Mutating a minibinder against a FeoA-like domain

The target is the ferrous iron transporter FeoA-like domain-containing protein from Halothiobacillus: MLALSQLLSRSDTPAMPHTSSQHSHAPSASFGIGLAVRGSHVRVVGLTGEHPALAKRLEGMGIHAGSELEILQREGGALIVRIGSSRVALGAGMVHKIVVTAQS

The starting design is an 85-residue minibinder: QPIRLEGMEGIDWAIAITEEGGRRSFKVAAPKSERRAKRLVEEYKRRVLADDDPARQYALIREYAGRSKEVRFAAWFLQEWVRAQ

The two are predicted to dock like this:
């Protein structure tokens, strides 16, 4: 009986609104440096938000957008990284603010 | 006994040791509000690096580790650097 209106959930809008091939962002996804595992290499993208004083402190250590870092050690949210001939300890308060991408 | 980092969530310091061409340098980047702790770390680093006996270096590192969380962070880094020598 009740065939009547077969149409119930048919109010769908044809959703071809955007066939954007740019929607594959995952392969180049960035992440917080605190998630990097020991022994991995990462490249700095930037900071989470506006932190000009922090950015200046990091730049004096050789850490800026494009810098390549090796993760040497982790403890208590802090990191020790290698940058060229430098070993740099980063306190947990700034580790939370540094964004990187994986590097092979 | 090694220094551990517990309760260190608010440390906004960066500390670097650079070794190039037989030359070593030590830098501390810290917020201006923490100038006293930075000054103590510089004095303490001078004493540690003036010694070449790891046992005395570790004793100095442990002596300073209790002064504040910022100084303990620096002491931890120097401990790890001495270990890597």
């Amino acid at each position: 009986m009740l065939a009547l209106s077969q149409l119930l959930s048919r109010s769908d809008t044809p959703a071809m609104p955007h066939t954007s091939s740019q929607h594959s962002h995952a392969p180049s996804a960035s992440f917080g440096i605190g998630l990097a595992v020991r022994g991995s290499h990462v490249r700095v993208v930037g900071l989470t938000g506006e932190h000009p004083a922090l950015a200046k402190r990091l730049e004096g250590m050789g850490i800026h957008a494009g810098s390549e870092l090796e993760i040497l050690q982790r403890e208590g949210g802090a990191l020790i990284v290698r940058i060229g001939s430098s070993r740099v300890a980063l306190g947990a308060g700034m580790v939370h603010k540094i964004v990187v991408t994986a590097q092979s | 006994q090694p220094i551990r980092l517990e309760g260190m969530e608010g440390i906004d310091w960066a500390i670097a040791i650079t070794e190039e061409g037989g030359r070593r340098s030590f830098k501390v980047a810290a917020p201006k509000s923490e100038r006293r702790a930075k000054r103590l770390v510089e004095e303490y680093k001078r004493r540690v690096l003036a010694d070449d006996d790891p046992a005395r270096q570790y004793a100095l590192i442990r002596e300073y580790a209790g002064r504040s969380k910022e100084v303990r962070f620096a002491a931890w880094f120097l401990q790890e650097w001495v270990r890597a020598q």

The site combines a strand and neighboring helices. The binder's first strand pairs with the target's backbone at R87 and A89, and the loop before it continues along G91 and G93. The binder's third helix lies across target I80 and A89, its second strand faces R57 and M61, and its N-terminal loop reaches E75. All structures and binding effects here are computed, and none has been tested experimentally.

The first mutant, L5F, ranks worse than the starting design. Binder L5 rests against target E75 and hydrogen bonds to it through the backbone. Phenylalanine keeps both contacts and also reaches G76 and A78, but the neighboring R4 loses its salt bridge to E75. The larger ring may unsettle this loop.

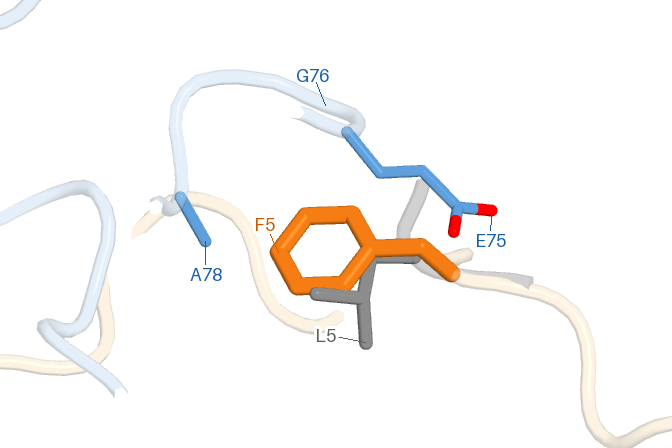
L5F beside target E75, G76 and A78, with the old side chain gray, the new one orange and target residues blue. In every panel, a dashed line is a polar contact in that particular model; the discussion ignores those that don't recur across predictions.

T18D is predicted to be neutral. On the first strand, threonine touches target S85 and hydrogen bonds to S86. Aspartate bonds to both serines, but the extra bonding may only repay the cost of drawing a charge out of water. Threonine stays.

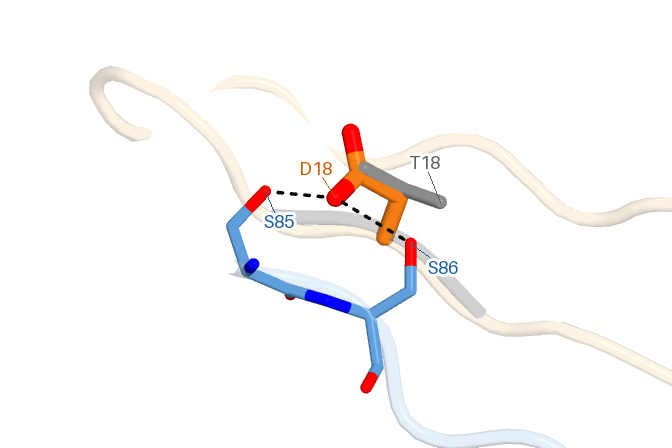
T18D with target S85 and S86.

With E20R, predicted affinity is higher. The glutamate, further along that strand, hydrogen bonds to target S85, whereas arginine only grazes it. The contacts do not explain the gain, though the charge reversal could matter. This mutant becomes the current lead.

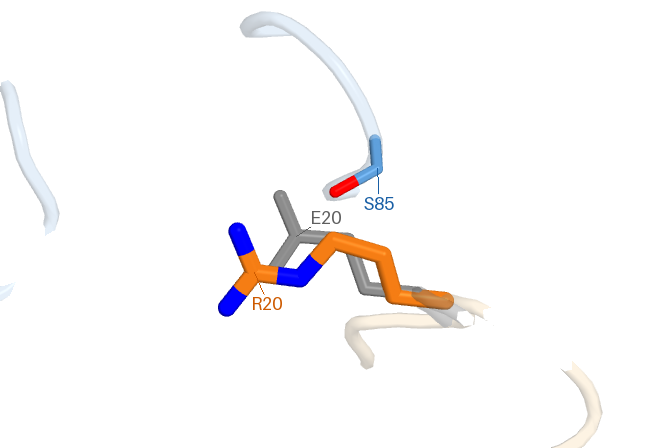
E20R near target S85.

G10N, added to it, ranks better. The loop glycine brushes target G93, and asparagine makes no lasting contact. Beside it, binder I11 gains a backbone hydrogen bond to A92 and D12 settles against G93, although I11 leaves G91 and T18 leaves the serines. Asparagine may favor a loop shape that suits the target. The current lead now carries E20R and G10N.

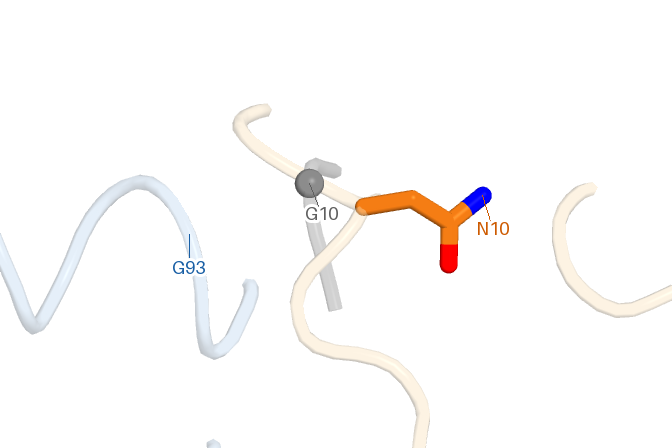
G10N near target G93.

I3M brings a large predicted loss. Isoleucine, in the N-terminal loop, only skims target E75, and methionine makes no persistent contact. So small a change at the interface leaves the loss unexplained.

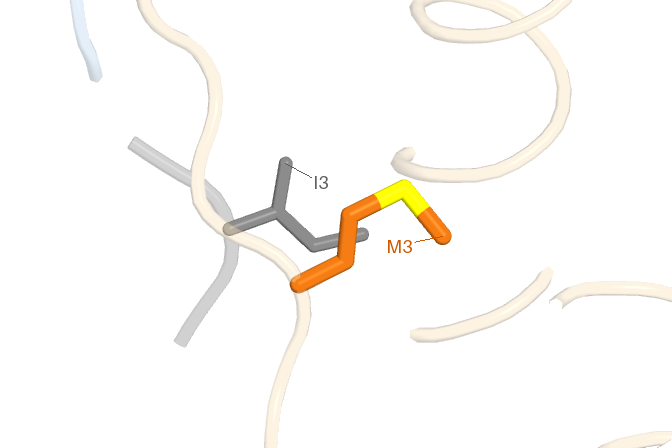
I3M, with no target residue close enough to draw.

For E34W, predicted affinity is much lower. The glutamate, on the binder's first helix, forms a salt bridge with target R57. Tryptophan offers neither the charge nor a replacement contact, and binder A29 and P31 also part from L58 and L54. The salt bridge plausibly holds this flank against the target's helix.

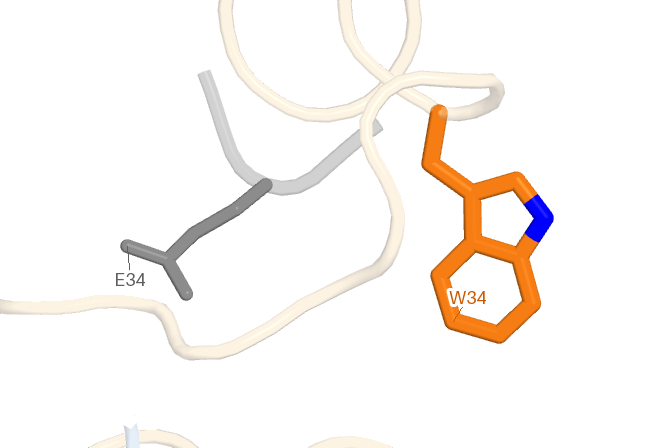
E34W, with the old binder laid onto the new pose and no target residue close enough to draw.

I11L is predicted to be deleterious. In the loop before the first strand, isoleucine makes backbone hydrogen bonds to target A92 and G93, and leucine keeps only the bond to G93. Isoleucine branches closer to the backbone, which may help hold the chain in a pairing geometry.

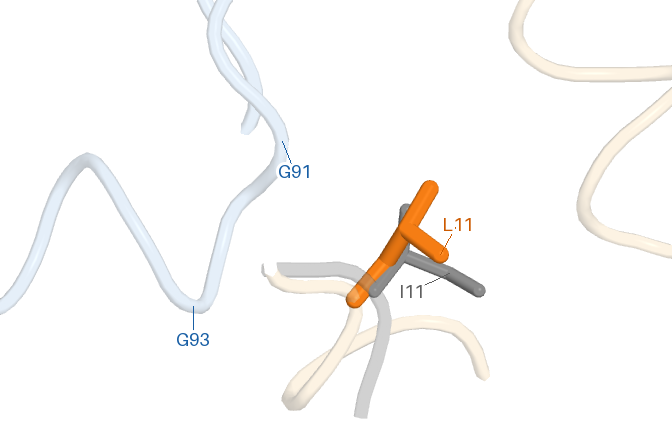
I11L with target G91 and G93.

A14G ranks far worse. The alanine's methyl group points from the first strand toward target M61 and M94, while glycine makes only glancing contact with them and A89. The mutation probably both empties a small hydrophobic space and loosens the strand.

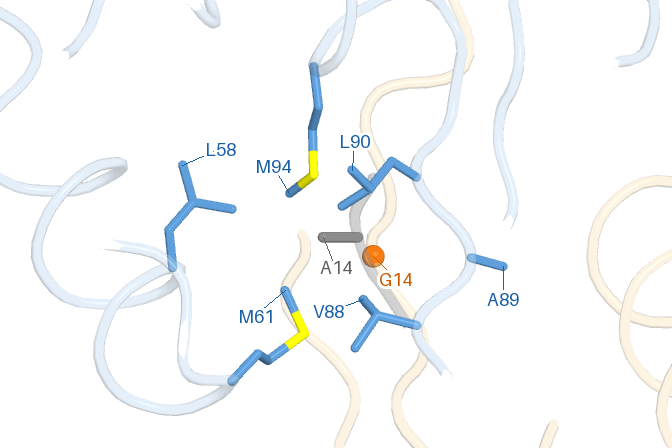
A14G among target L58, M61, V88, A89, L90 and M94.

Predicted affinity is much lower with L5H. Histidine still lies against target E75, and it now touches G76 and hydrogen bonds to that residue's backbone, but leucine's backbone bond to E75 is gone. A polar ring seems a poor substitute for leucine here.

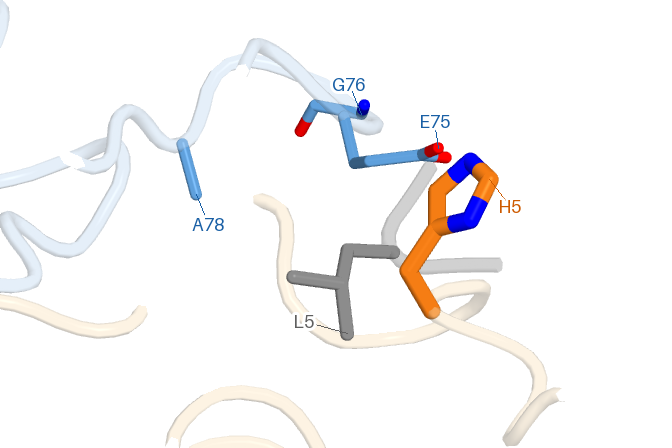
L5H with target E75, G76 and A78.

F73A gives a large predicted loss. From the third helix, phenylalanine covers target A89, L90 and G91, a stretch whose small side chains leave room for a flat ring. Alanine is too short to reach them. On the same helix, W76 loses target L79 and E80 loses its salt bridge to R87, suggesting that the ring helps seat the helix.

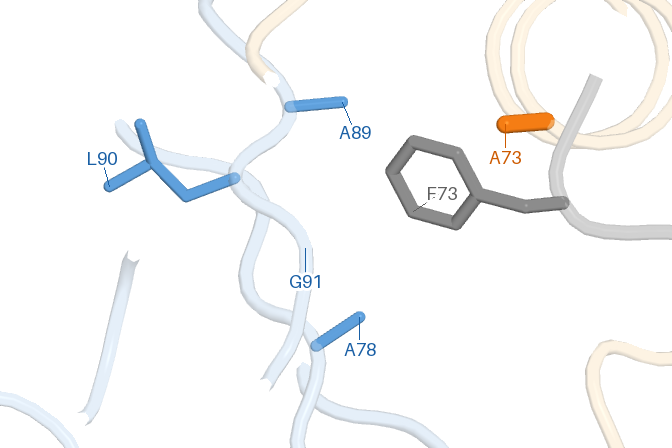
F73A with target A78, A89, L90 and G91.

A84V is predicted to be strongly deleterious. Alanine, at the end of the third helix, just grazes target R87, and valine presses against it. On the other flank, binder A29 and P31 lose their leucine partners. The added bulk may shift the binder, and valine is also less suited to a helix.

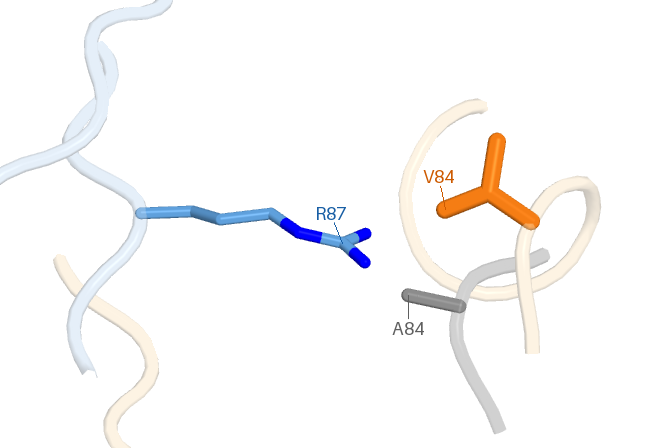
A84V beside target R87, with the old binder laid onto the new pose.

I15Q ranks worse. Both residues keep the first strand's backbone hydrogen bond to target A89, but with glutamine the neighboring A16 loses contact with M61 and V88. Isoleucine's branched, nonpolar side chain probably supports the strand better.

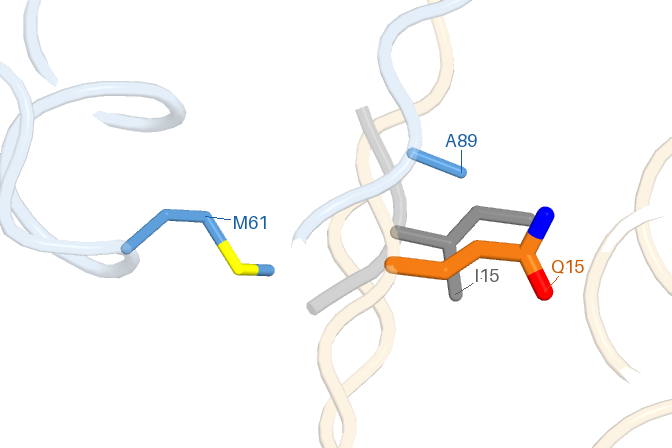
I15Q with target M61 and A89.

A16Q leaves predicted affinity about the same. Alanine faces target M61 and V88 from the first strand. Glutamine keeps those contacts and adds hydrogen bonds to S86 and the M61 backbone, while binder A29 loses L58. There appears to be room for a longer side chain, but without a net benefit, alanine stays.

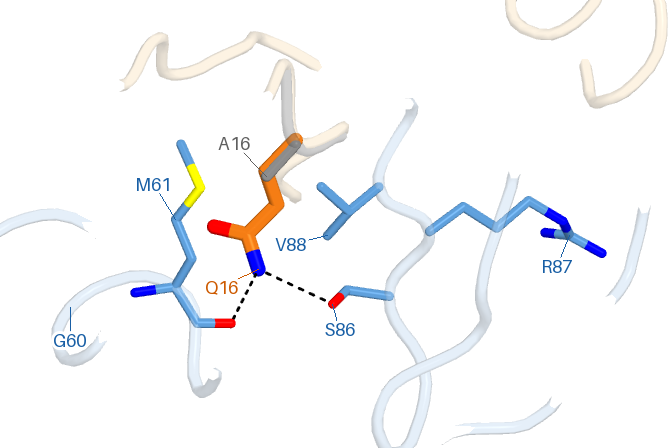
A16Q with target G60, M61, S86, R87 and V88.

R83F is a predicted loss. Arginine, late in the third helix, lightly touches target Q73, and phenylalanine finds no stable partner. The direct contacts explain little, though a polar residue may suit this edge better than an unpaired hydrophobic ring.

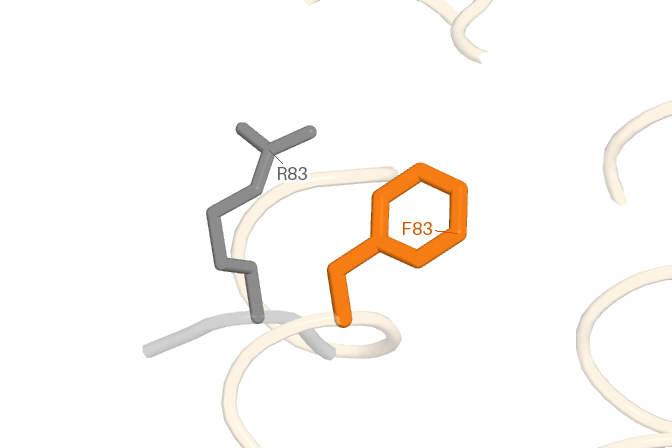
R83F, with the old binder laid onto the new pose and no target residue close enough to draw.

L5N ranks far worse. Asparagine preserves leucine's contacts with target E75 and adds a hydrogen bond to its backbone. That bond seemingly cannot make up for leucine's nonpolar bulk and shape.

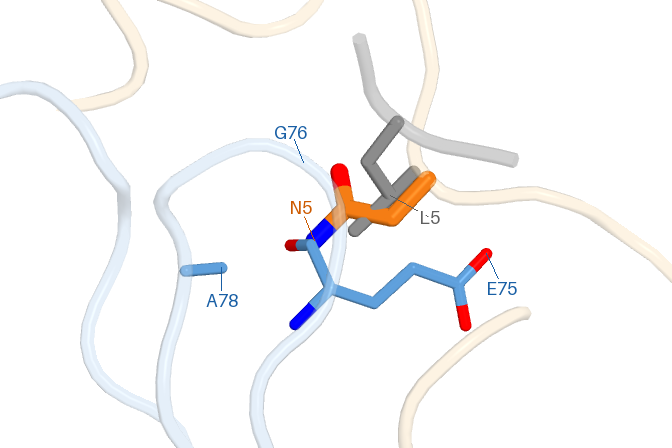
L5N with target E75, G76 and A78.

With I17V, predicted affinity is lower. The first strand's backbone hydrogen bond to target R87 survives, while binder D12 and A29 lose contact with G93 and L58. Valine is just one carbon smaller, so the cost may come from looser packing around the strand.

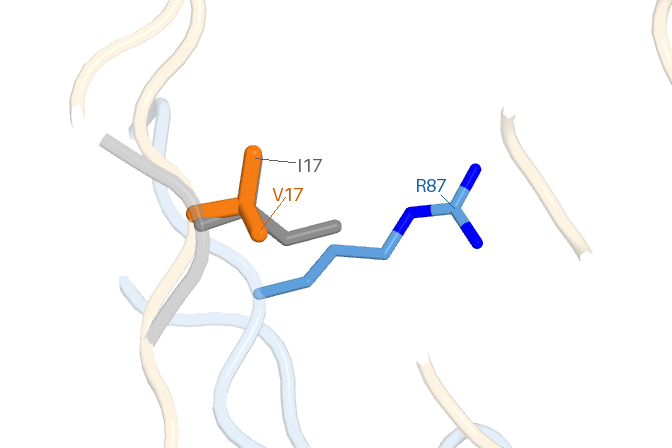
I17V beside target R87.

R4H is predicted to be neutral. The salt bridge that this loop arginine makes with target E75 in the starting design is already absent in the current lead. Arginine and histidine both merely brush E75, so there is apparently little to lose. R4 is kept.

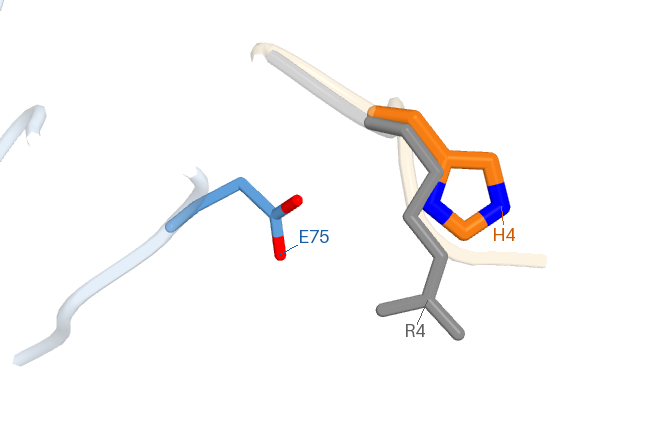
R4H near target E75.

L5I causes a large predicted loss. Isoleucine keeps the same backbone bond and side-chain contact with target E75, so the contacts give no explanation. Since phenylalanine, histidine and asparagine also fall short, the position probably depends on leucine's particular shape as well as its hydrophobicity.

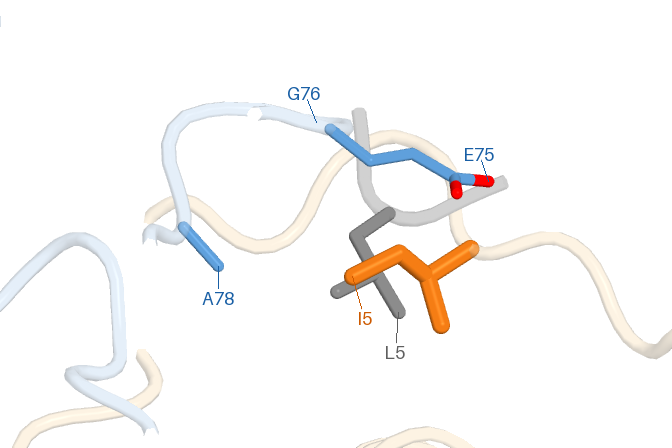
L5I with target E75, G76 and A78.

W13F is predicted to be strongly deleterious. Just before the first strand, either residue makes a backbone hydrogen bond to target G91. With phenylalanine, however, binder D12, A16 and A29 lose contact with G93, V88 and L58. The larger tryptophan may brace the binder and keep this segment in position.

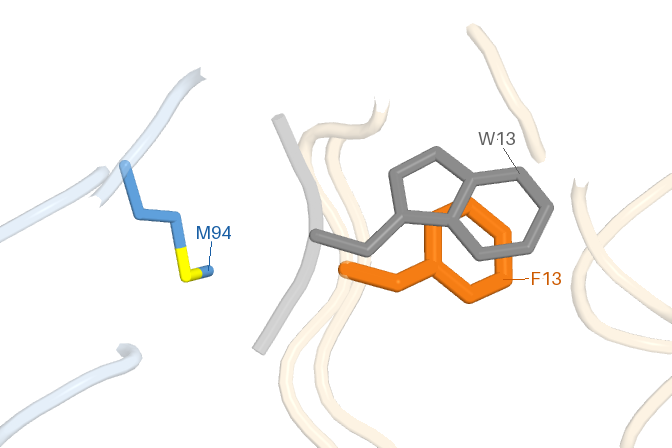
W13F near target M94.

The best design overall carries G10N and E20R and ranks far better than the start, with a confidently predicted interface: QPIRLEGMENIDWAIAITERGGRRSFKVAAPKSERRAKRLVEEYKRRVLADDDPARQYALIREYAGRSKEVRFAAWFLQEWVRAQ

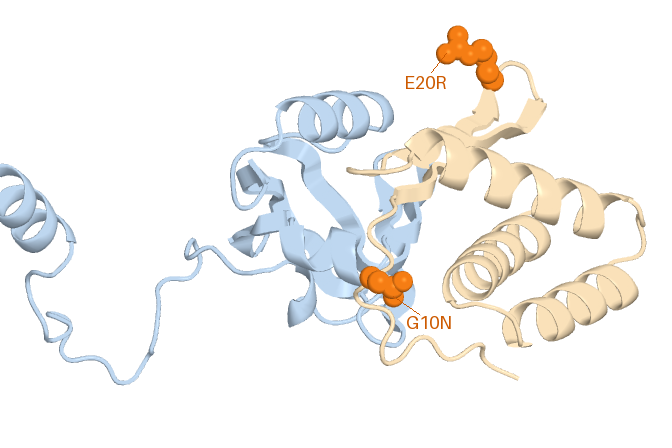
The final complex, with the target pale blue, the binder pale orange and the side chains that differ from the start as orange spheres.

Against this target, the predictions favor a binder that pairs its backbone with target R87, A89 and G91 through G93. That segment does best with isoleucine at binder positions 11, 15 and 17, tryptophan at 13, and alanine at 14 to meet the target's M61 and M94. Asparagine at 10 and arginine at 20 are favored too, though neither grips the target directly.

Around the strand, the models prefer a large aromatic at binder position 73 over target A89 through G91, an acidic residue at 34 opposite R57, and leucine at 5 beside E75. Binder W76 and E80 also contribute contacts, but no mutant tests them. Positions 4, 16 and 18 tolerate the substitutions tried. The changes to avoid are trimming the side chains along the paired segment, adding bulk at 84, and replacing I3 with methionine or R83 with phenylalanine. Extra hydrogen bonds alone, as at positions 5, 16 and 18, bring no predicted gain.